# Variants of a minibinder against the AlkB dioxygenase

The target was the alkylated DNA repair dioxygenase AlkB from Alteromonadaceae.

Target sequence: MQSDLFHTSTPGLQALPLKDAQVSYQPDWLSEQAASTLITQLQQSLPWRQDTIKLYGKSVSIPRLQSWHGAPHCEYTYSGLRMKPHPMPEALGALQQRLTDELGAPFNCVLANWYRDGQDGMGLHADDEPELGEEPVIASVSLGAERKFSFKHLPTGERTDIQLENGSLLVMAGQTQRFYHHGLSKTRKIIDGRINLTFRYISPDLCKYTSLSNHN

Starting binder sequence: SDAERRRRLDLEALDEILAYFDAKLAAAGEEERPRSEADRKILYDLVGDIAEAVEAGKFSAKEMEADLNFLNDRFFTEDDEEFFDELQARLR

A model of the two together, with the target as the first chain:
Amino acid sequence: MQSDLFHTSTPGLQALPLKDAQVSYQPDWLSEQAASTLITQLQQSLPWRQDTIKLYGKSVSIPRLQSWHGAPHCEYTYSGLRMKPHPMPEALGALQQRLTDELGAPFNCVLANWYRDGQDGMGLHADDEPELGEEPVIASVSLGAERKFSFKHLPTGERTDIQLENGSLLVMAGQTQRFYHHGLSKTRKIIDGRINLTFRYISPDLCKYTSLSNHN
Amino acid sequence: SDAERRRRLDLEALDEILAYFDAKLAAAGEEERPRSEADRKILYDLVGDIAEAVEAGKFSAKEMEADLNFLNDRFFTEDDEEFFDELQARLR
């Protein structure tokens, strides 16, 4: 029932022409200066770590740094280890409140992803964990270097690419996670770092554990 | 059968990924080669494990898609997107 958010969205948020999905983009949600100040602050202040995953009994490092923040019930399990969220920092809490007010979704957690350079990325996936519900509203704020972001329509294989600009907001809602995978490919180009802030809502009633999804 | 056909297609796709990686490694410059050779060892080991799961018959189309996306993410870049898109279209 979150599809109506796009009927009440901010004037600058524009729907992308993706079939079977509700995806909107605003390139200037934060000013260039605010976004550039924030990325420097977050790079220095968040408890960044590079996690590993187990695939077929092997530990493989993920190609990015992460920091997980949210309400206490937003725990997740990763390779058999329970991961508690860090407290919400004031700067991220302010963004979360603004997003909640503008989009009408009760965001309560944020995954920060730091792509240090072109050697960092995130493979195609969906944010389809059960604790997010059937039609999650997911808000992605981009800070720093512009990166290509891909949507792949699962029924047809059609790829759509957009550039996620410094200070931009991307909102995924409706059935986007059912019909699309999304990701951010590595590149051989020499580029500066990017931080993505992915805000979501994890329901206390649905949550027994959460797989950490690598988003944006 | 459909299950035997799917298994054969999945194994062929895995072989294509290894051949594609090896072709890129052969073309790699001296600066890139040591990292690419290290990645080759890891890639072959992971693909071997995936192939065993496929051979065992307990491997869904959803699991194959996730593993292909992971291999793409870990070992490849945007330069390789067309290869993976075409490969995965044949498995769809």

All structures and effects on binding described here came from computation, and none was measured experimentally.

## Step 1: Arg74Glu, Glu81Trp and Asp85Trp

Together, Arg74Glu, Glu81Trp and Asp85Trp were predicted to weaken binding greatly, and the starting design was retained. In that design, binder Arg74 in helix 3 lay against target Val60 and hydrogen-bonded through its backbone to Lys186. In helix 4, binder Glu81 formed salt bridges with target Lys148 and Arg159, as did binder Asp85 with target Lys152 and Arg159. The variant could not be placed reliably on the target, so its contacts were unknown. Removing acids from a basic surface was a plausible cause, but no mutation was tested alone.

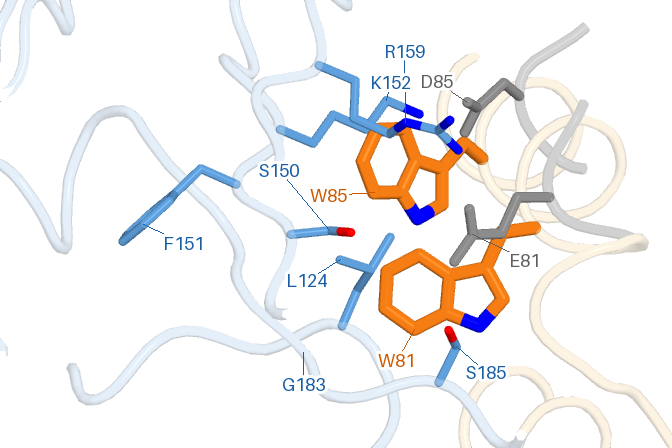
Glu81Trp and Asp85Trp near target Lys152, Arg159 and Ser185, with old side chains in gray, new ones in orange and target residues in blue. Here and below, any dashes link polar atoms that lie close in one sampled model; only those that persist from model to model count as bonds in the text.

## Step 2: Arg92Lys

Arg92Lys left predicted binding essentially unchanged and was not adopted. At the binder's C-terminus, the arginine only grazed target Leu154, Pro155 and Gly157, and the lysine grazed Leu154. Elsewhere, binder Arg74 gained a hydrogen bond to the backbone of target Ser61, while binder Gln88 lost its bond to target Lys152. The result was consistent with a charge-preserving exchange at the edge of the interface.

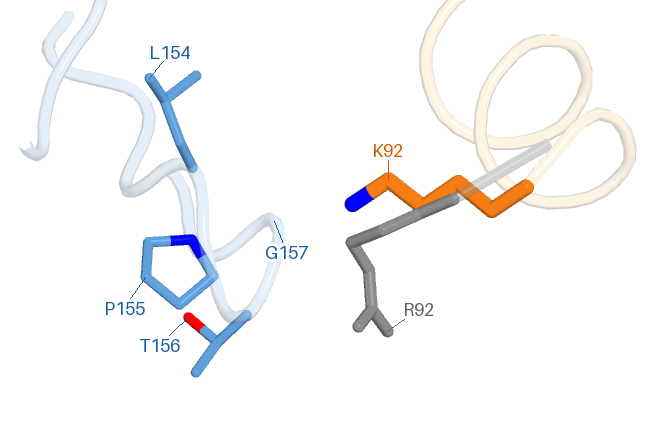
Arg92Lys beside target Leu154, Pro155 and Gly157.

## Step 3: Glu78Gly

The single mutation Glu78Gly was predicted to weaken binding sharply and was discarded. Binder Glu78, in helix 4, had formed a salt bridge with target Lys148 and had both packed against and hydrogen-bonded to Thr187. Glycine kept only the backbone hydrogen bond with target Lys186. In helix 3, binder Asn69 and Asp73 also lost polar contacts. The glutamate side chain therefore appeared to be an anchor, although glycine's flexibility may also have loosened the helix.

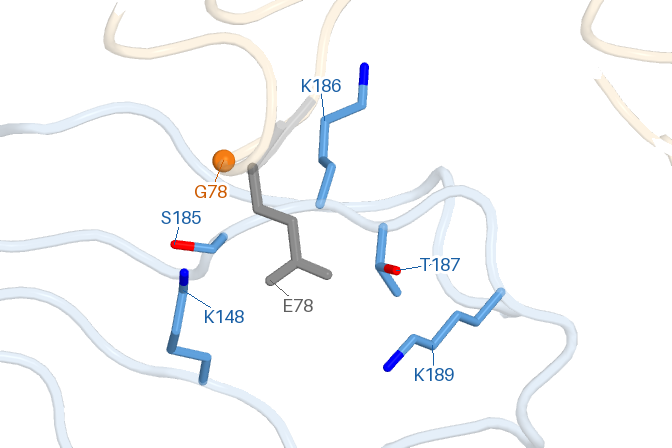
Glu78Gly with target Lys148, Lys186 and Thr187.

## Step 4: Phe59Val

Phe59Val was predicted to strengthen binding, and the variant became the best design so far. In the binder loop between helices 2 and 3, phenylalanine had made only marginal contact with target Tyr56, whereas valine packed against it. Binder Ile50, Ala53 and Asp67 already bordered that tyrosine, so a compact, branched side chain may have fitted the remaining space better than an aromatic ring. The gain came despite loss of the hydrogen bond from binder Gln88 to target Lys152.

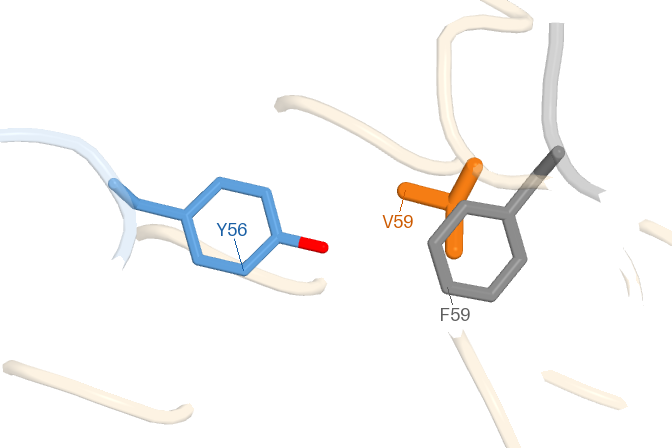
Phe59Val next to target Tyr56.

## Step 5: Leu46Phe and Lys62Met

With Leu46Phe and Lys62Met added, predicted binding stayed about level, and neither was carried forward. Binder Leu46 in helix 2 had rested on target Leu55, and phenylalanine extended that contact to Lys58 and Val60. Binder Lys62 in helix 3 had brushed target Asp128, while methionine made no persistent contact. Meanwhile, binder Val59 lost its packing against target Tyr56, and binder Asp73 lost contacts with target Pro63 and Arg64. These gains and losses may have cancelled.

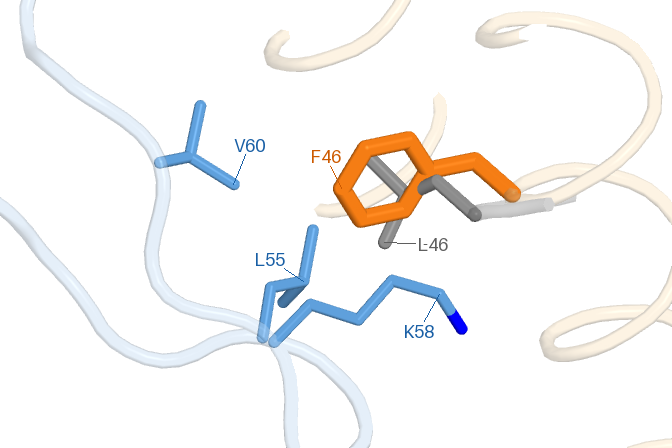
Leu46Phe among target Leu55, Lys58 and Val60.

## Step 6: Glu65His, Asn69Arg and Glu81Ala

The combination of Glu65His, Asn69Arg and Glu81Ala was predicted to weaken binding and was set aside. In helix 3, binder Glu65 had lightly touched target His181, and binder Asn69 had packed against target Leu124 and hydrogen-bonded to its backbone. Binder Glu81 had paired with target Lys148 and Arg159 and hydrogen-bonded to Ser185. None of the replacements held a steady contact, and the binder shifted on the target. Lost polar interactions probably contributed, though the share of each mutation was unresolved.

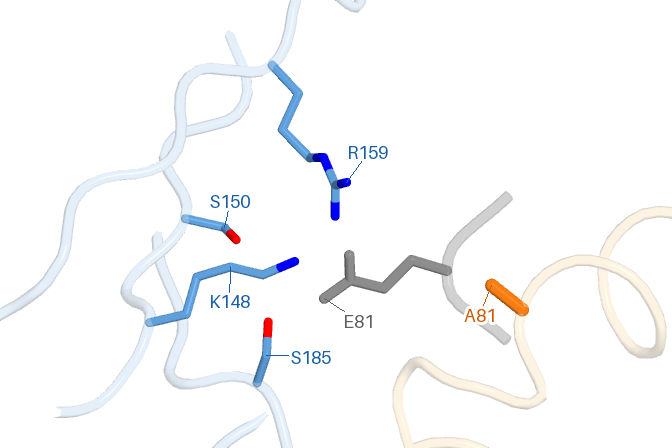
Glu81Ala facing target Lys148, Arg159 and Ser185.

## Step 7: Leu46Ala, Phe75Leu and Glu81Asp

Leu46Ala, Phe75Leu and Glu81Asp were jointly predicted to weaken binding by a wide margin and were dropped. Alanine at binder position 46 scarcely reached target Leu55. Position 75 in helix 3 remained at the fringe of target Lys186, and binder Asp81 preserved the glutamate's salt bridges and hydrogen bond. Binder Asn69 also lost its bond to the backbone of target Leu124. Reduced nonpolar packing at position 46 was the most visible local loss, but the contacts did not clearly account for so large an effect.

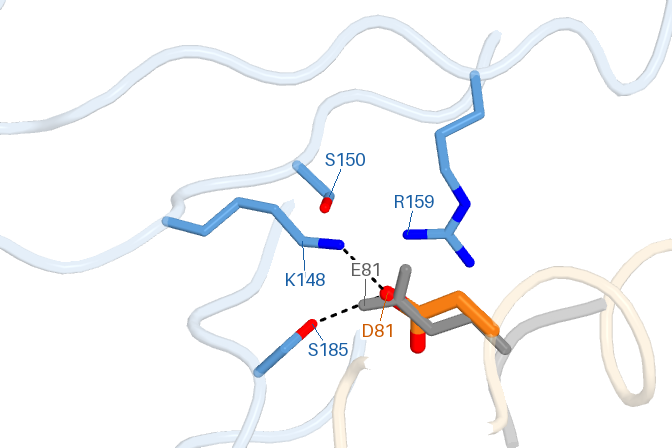
Glu81Asp with target Lys148, Arg159 and Ser185.

## Step 8: Leu46Met and Phe70Val

Pairing Leu46Met with Phe70Val was predicted to weaken binding, so the best design so far stood. Methionine at binder position 46 kept contact with target Leu55 and added Val60. Binder Phe70 in helix 3 had spanned target Ile53, Leu55 and Val60, whereas valine reached only Ile53. Binder Asp73 also lost polar contacts with target Arg64 and Met122. Poorer coverage of the target's hydrophobic strand residues was a likely explanation, although Phe70Val was not tested separately.

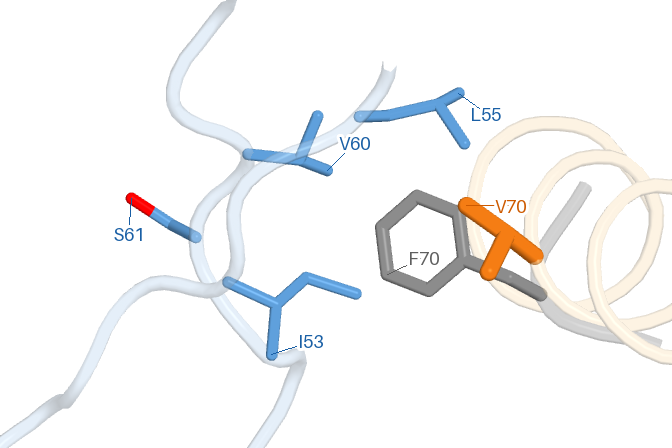
Phe70Val against target Ile53, Leu55 and Val60.

## Step 9: Ala53Lys

Binding was predicted to weaken with Ala53Lys, which was not kept. Both residues at this helix 2 position packed against target Tyr56. With lysine present, binder Val59 no longer did so, while binder Leu46 gained contact with target Lys58. The same Val59 contact had been lost without a net penalty in step 5, so it may not have been the whole cause. A long, charged side chain probably suited the close surroundings of the tyrosine less well than a methyl group.

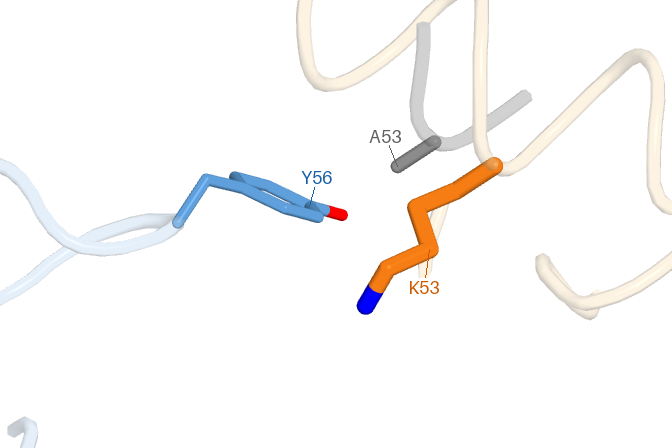
Ala53Lys beside target Tyr56.

## Step 10: Ala61Pro and Glu81Val

Ala61Pro and Glu81Val together were predicted to weaken binding and were rejected. Binder position 61 in helix 3 had no lasting target contact as either residue. Valine at position 81 still lay against target Arg159, but could not form the salt bridges or the hydrogen bond to target Ser185. This again suggested a role for the acid, though an effect of proline on the binder's backbone could not be excluded.

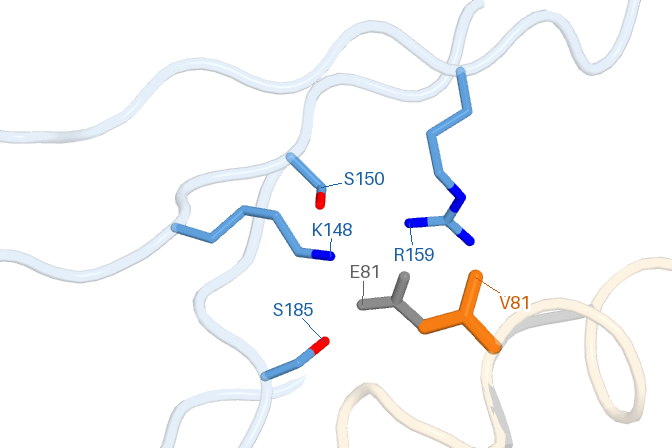
Glu81Val near target Lys148, Arg159 and Ser185.

## Step 11: Glu78Trp

Glu78Trp was predicted to weaken binding severely, and glutamate was retained. The tryptophan packed against target Leu124, Ser150, Arg159, Ser185 and Lys186, hydrogen-bonded to Ser185 and kept the backbone bond with Lys186. However, the interactions with target Lys148 and Thr187 disappeared, and the binder moved from its earlier position. Because glycine and tryptophan both fared poorly, the site appeared to depend on glutamate's charge and hydrogen bonding, which broader packing did not replace.

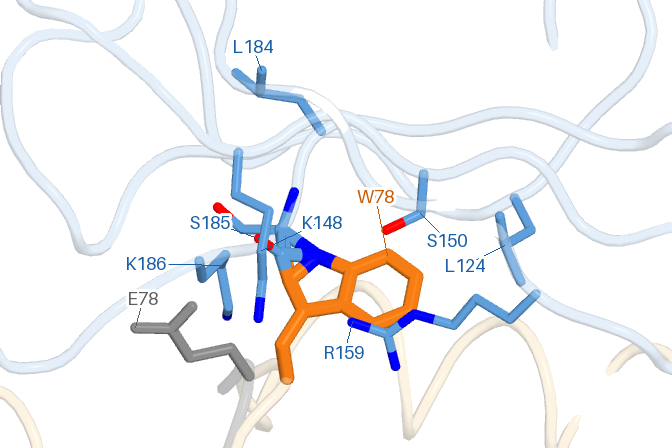
Glu78Trp among target Leu124, Lys148, Arg159, Ser185 and Lys186.

## Step 12: Asp45Leu and Phe76His

Introducing Asp45Leu and Phe76His was predicted to weaken binding greatly, and both were discarded. Binder Asp45 in helix 2 had only skimmed target Lys58, and binder Phe76, in the loop before helix 4, had only skimmed target Lys186. No dependable model of the new complex emerged, and those slight contacts did not explain the result. One possibility was that Phe76 supported the binder's own fold.

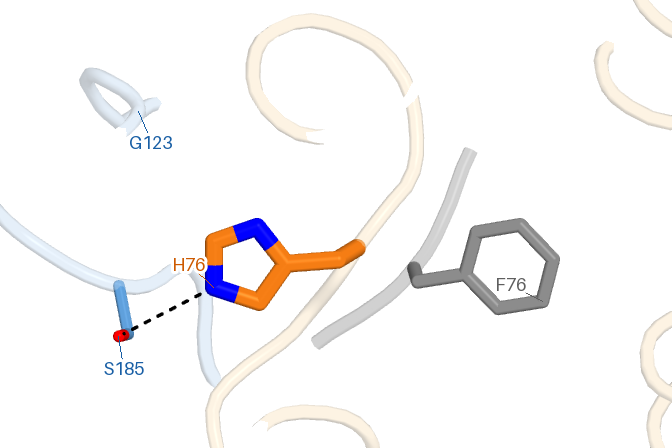
Phe76His near target Gly123 and Ser185.

## Step 13: Leu46Met, Val59Ala and Thr77Val

Leu46Met, Val59Ala and Thr77Val were predicted to weaken binding drastically, leaving the best design so far unchanged. Binder Leu46, Val59 and Thr77 had packed against target Leu55, Tyr56 and Lys186, respectively. The variant's placement was too uncertain to assign contacts. Alanine may have been too short to reach the tyrosine, and valine removed a hydroxyl from the loop before helix 4, but neither explanation was isolated.

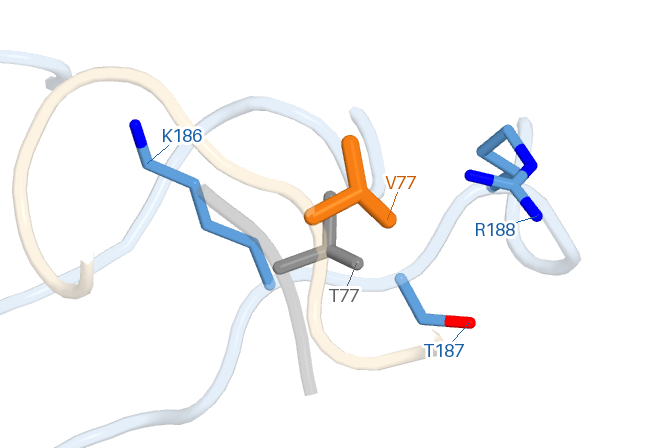
Thr77Val alongside target Lys186, Thr187 and Arg188.

## Step 14: Ser36Leu and Asp49Ala

Ser36Leu and Asp49Ala, both in helix 2, were predicted to strengthen binding and joined Phe59Val in the best design so far. Binder position 36 made no stable target contact before or after. Binder Asp49 had packed against target Tyr56 and formed a salt bridge with Lys58. Alanine instead packed against that lysine, as did binder Leu46. Nonpolar contact may have been worth more here than the charge pair. Both new residues also generally favor helices, so either mutation could have contributed.

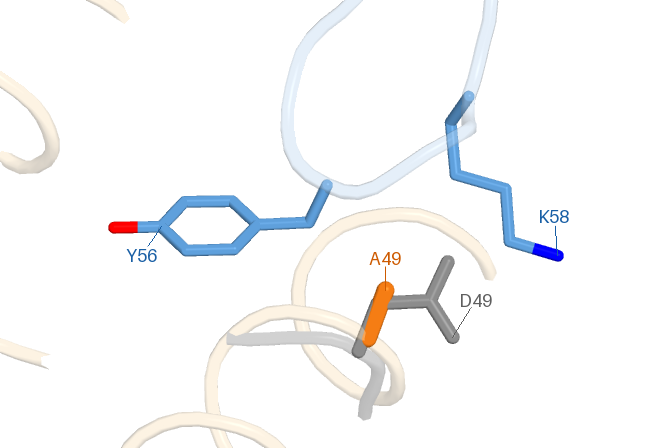
Asp49Ala with target Tyr56 and Lys58.

## Step 15: Arg35Glu, Asp45Glu and Asp73Gly

Adding Arg35Glu, Asp45Glu and Asp73Gly was predicted to strengthen binding, and all were kept. In helix 2, binder position 35 gave up a hydrogen bond to target Gln119, and position 45 gave up a salt bridge and packing with target Lys58. Binder Asp73 in helix 3 had paired with target Arg64, packed against Pro63, Met122 and Gly123, and hydrogen-bonded to the backbones of Met122 and Gly123. Glycine made only faint contacts.

In exchange, binder Asn69 gained a hydrogen bond to target His181, and binder Arg74 packed against target Pro63. Helix 3 may have settled more favorably without the aspartate, but the contacts did not fully explain the improvement, and no single mutation could be credited.

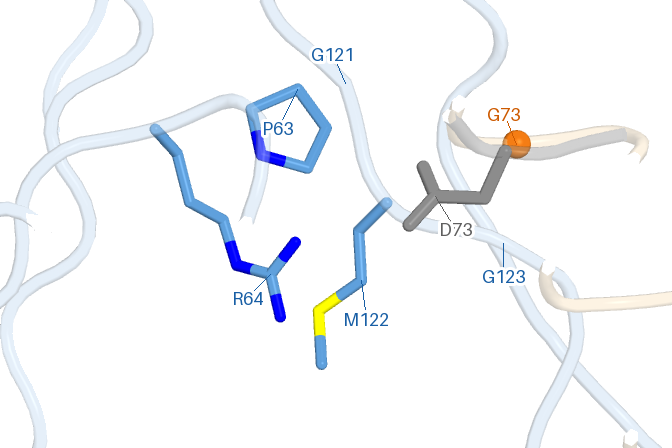
Asp73Gly near target Pro63, Arg64, Met122 and Gly123.

## The final design

The best design overall carried Arg35Glu, Ser36Leu, Asp45Glu, Asp49Ala, Phe59Val and Asp73Gly. It was predicted to bind far more strongly than the starting design, and its interface was modelled with confidence.

Final binder sequence: SDAERRRRLDLEALDEILAYFDAKLAAAGEEERPELEADRKILYELVGAIAEAVEAGKVSAKEMEADLNFLNGRFFTEDDEEFFDELQARLR

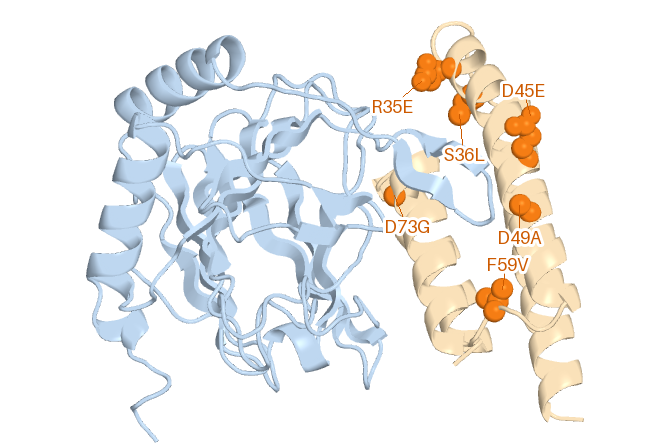
The final complex, with the target in pale blue, the binder in pale orange and side chains that differ from the start as orange spheres.

## What the predictions favored

The predictions favored an acidic helix 4, with binder Glu78, Glu81 and Asp85 facing target Lys148, Lys152 and Arg159. The evidence was clearest for Glu78, since the others were changed only in combinations. Binder Glu32 and Asp79 added salt bridges with target Arg188, and binder Asn69 supplied hydrogen bonds to target Leu124 and His181.

Over target Ile53, Leu55 and Val60, the preferred designs placed large hydrophobic side chains, binder Leu46 and Phe70. Around target Tyr56, they used compact nonpolar residues, binder Ala53 and Val59, together with Ile50 and a hydrogen bond from Asp67.

The results argued against replacing binder Glu78 or placing lysine at position 53 and, less directly, against removing the other helix 4 acids at positions 81 and 85 or shrinking positions 46 and 70. Not every salt bridge needed preserving: those to target Lys58 and Arg64 were given up as predicted binding improved, whereas every variant that lost a bridge to target Lys148 fared worse.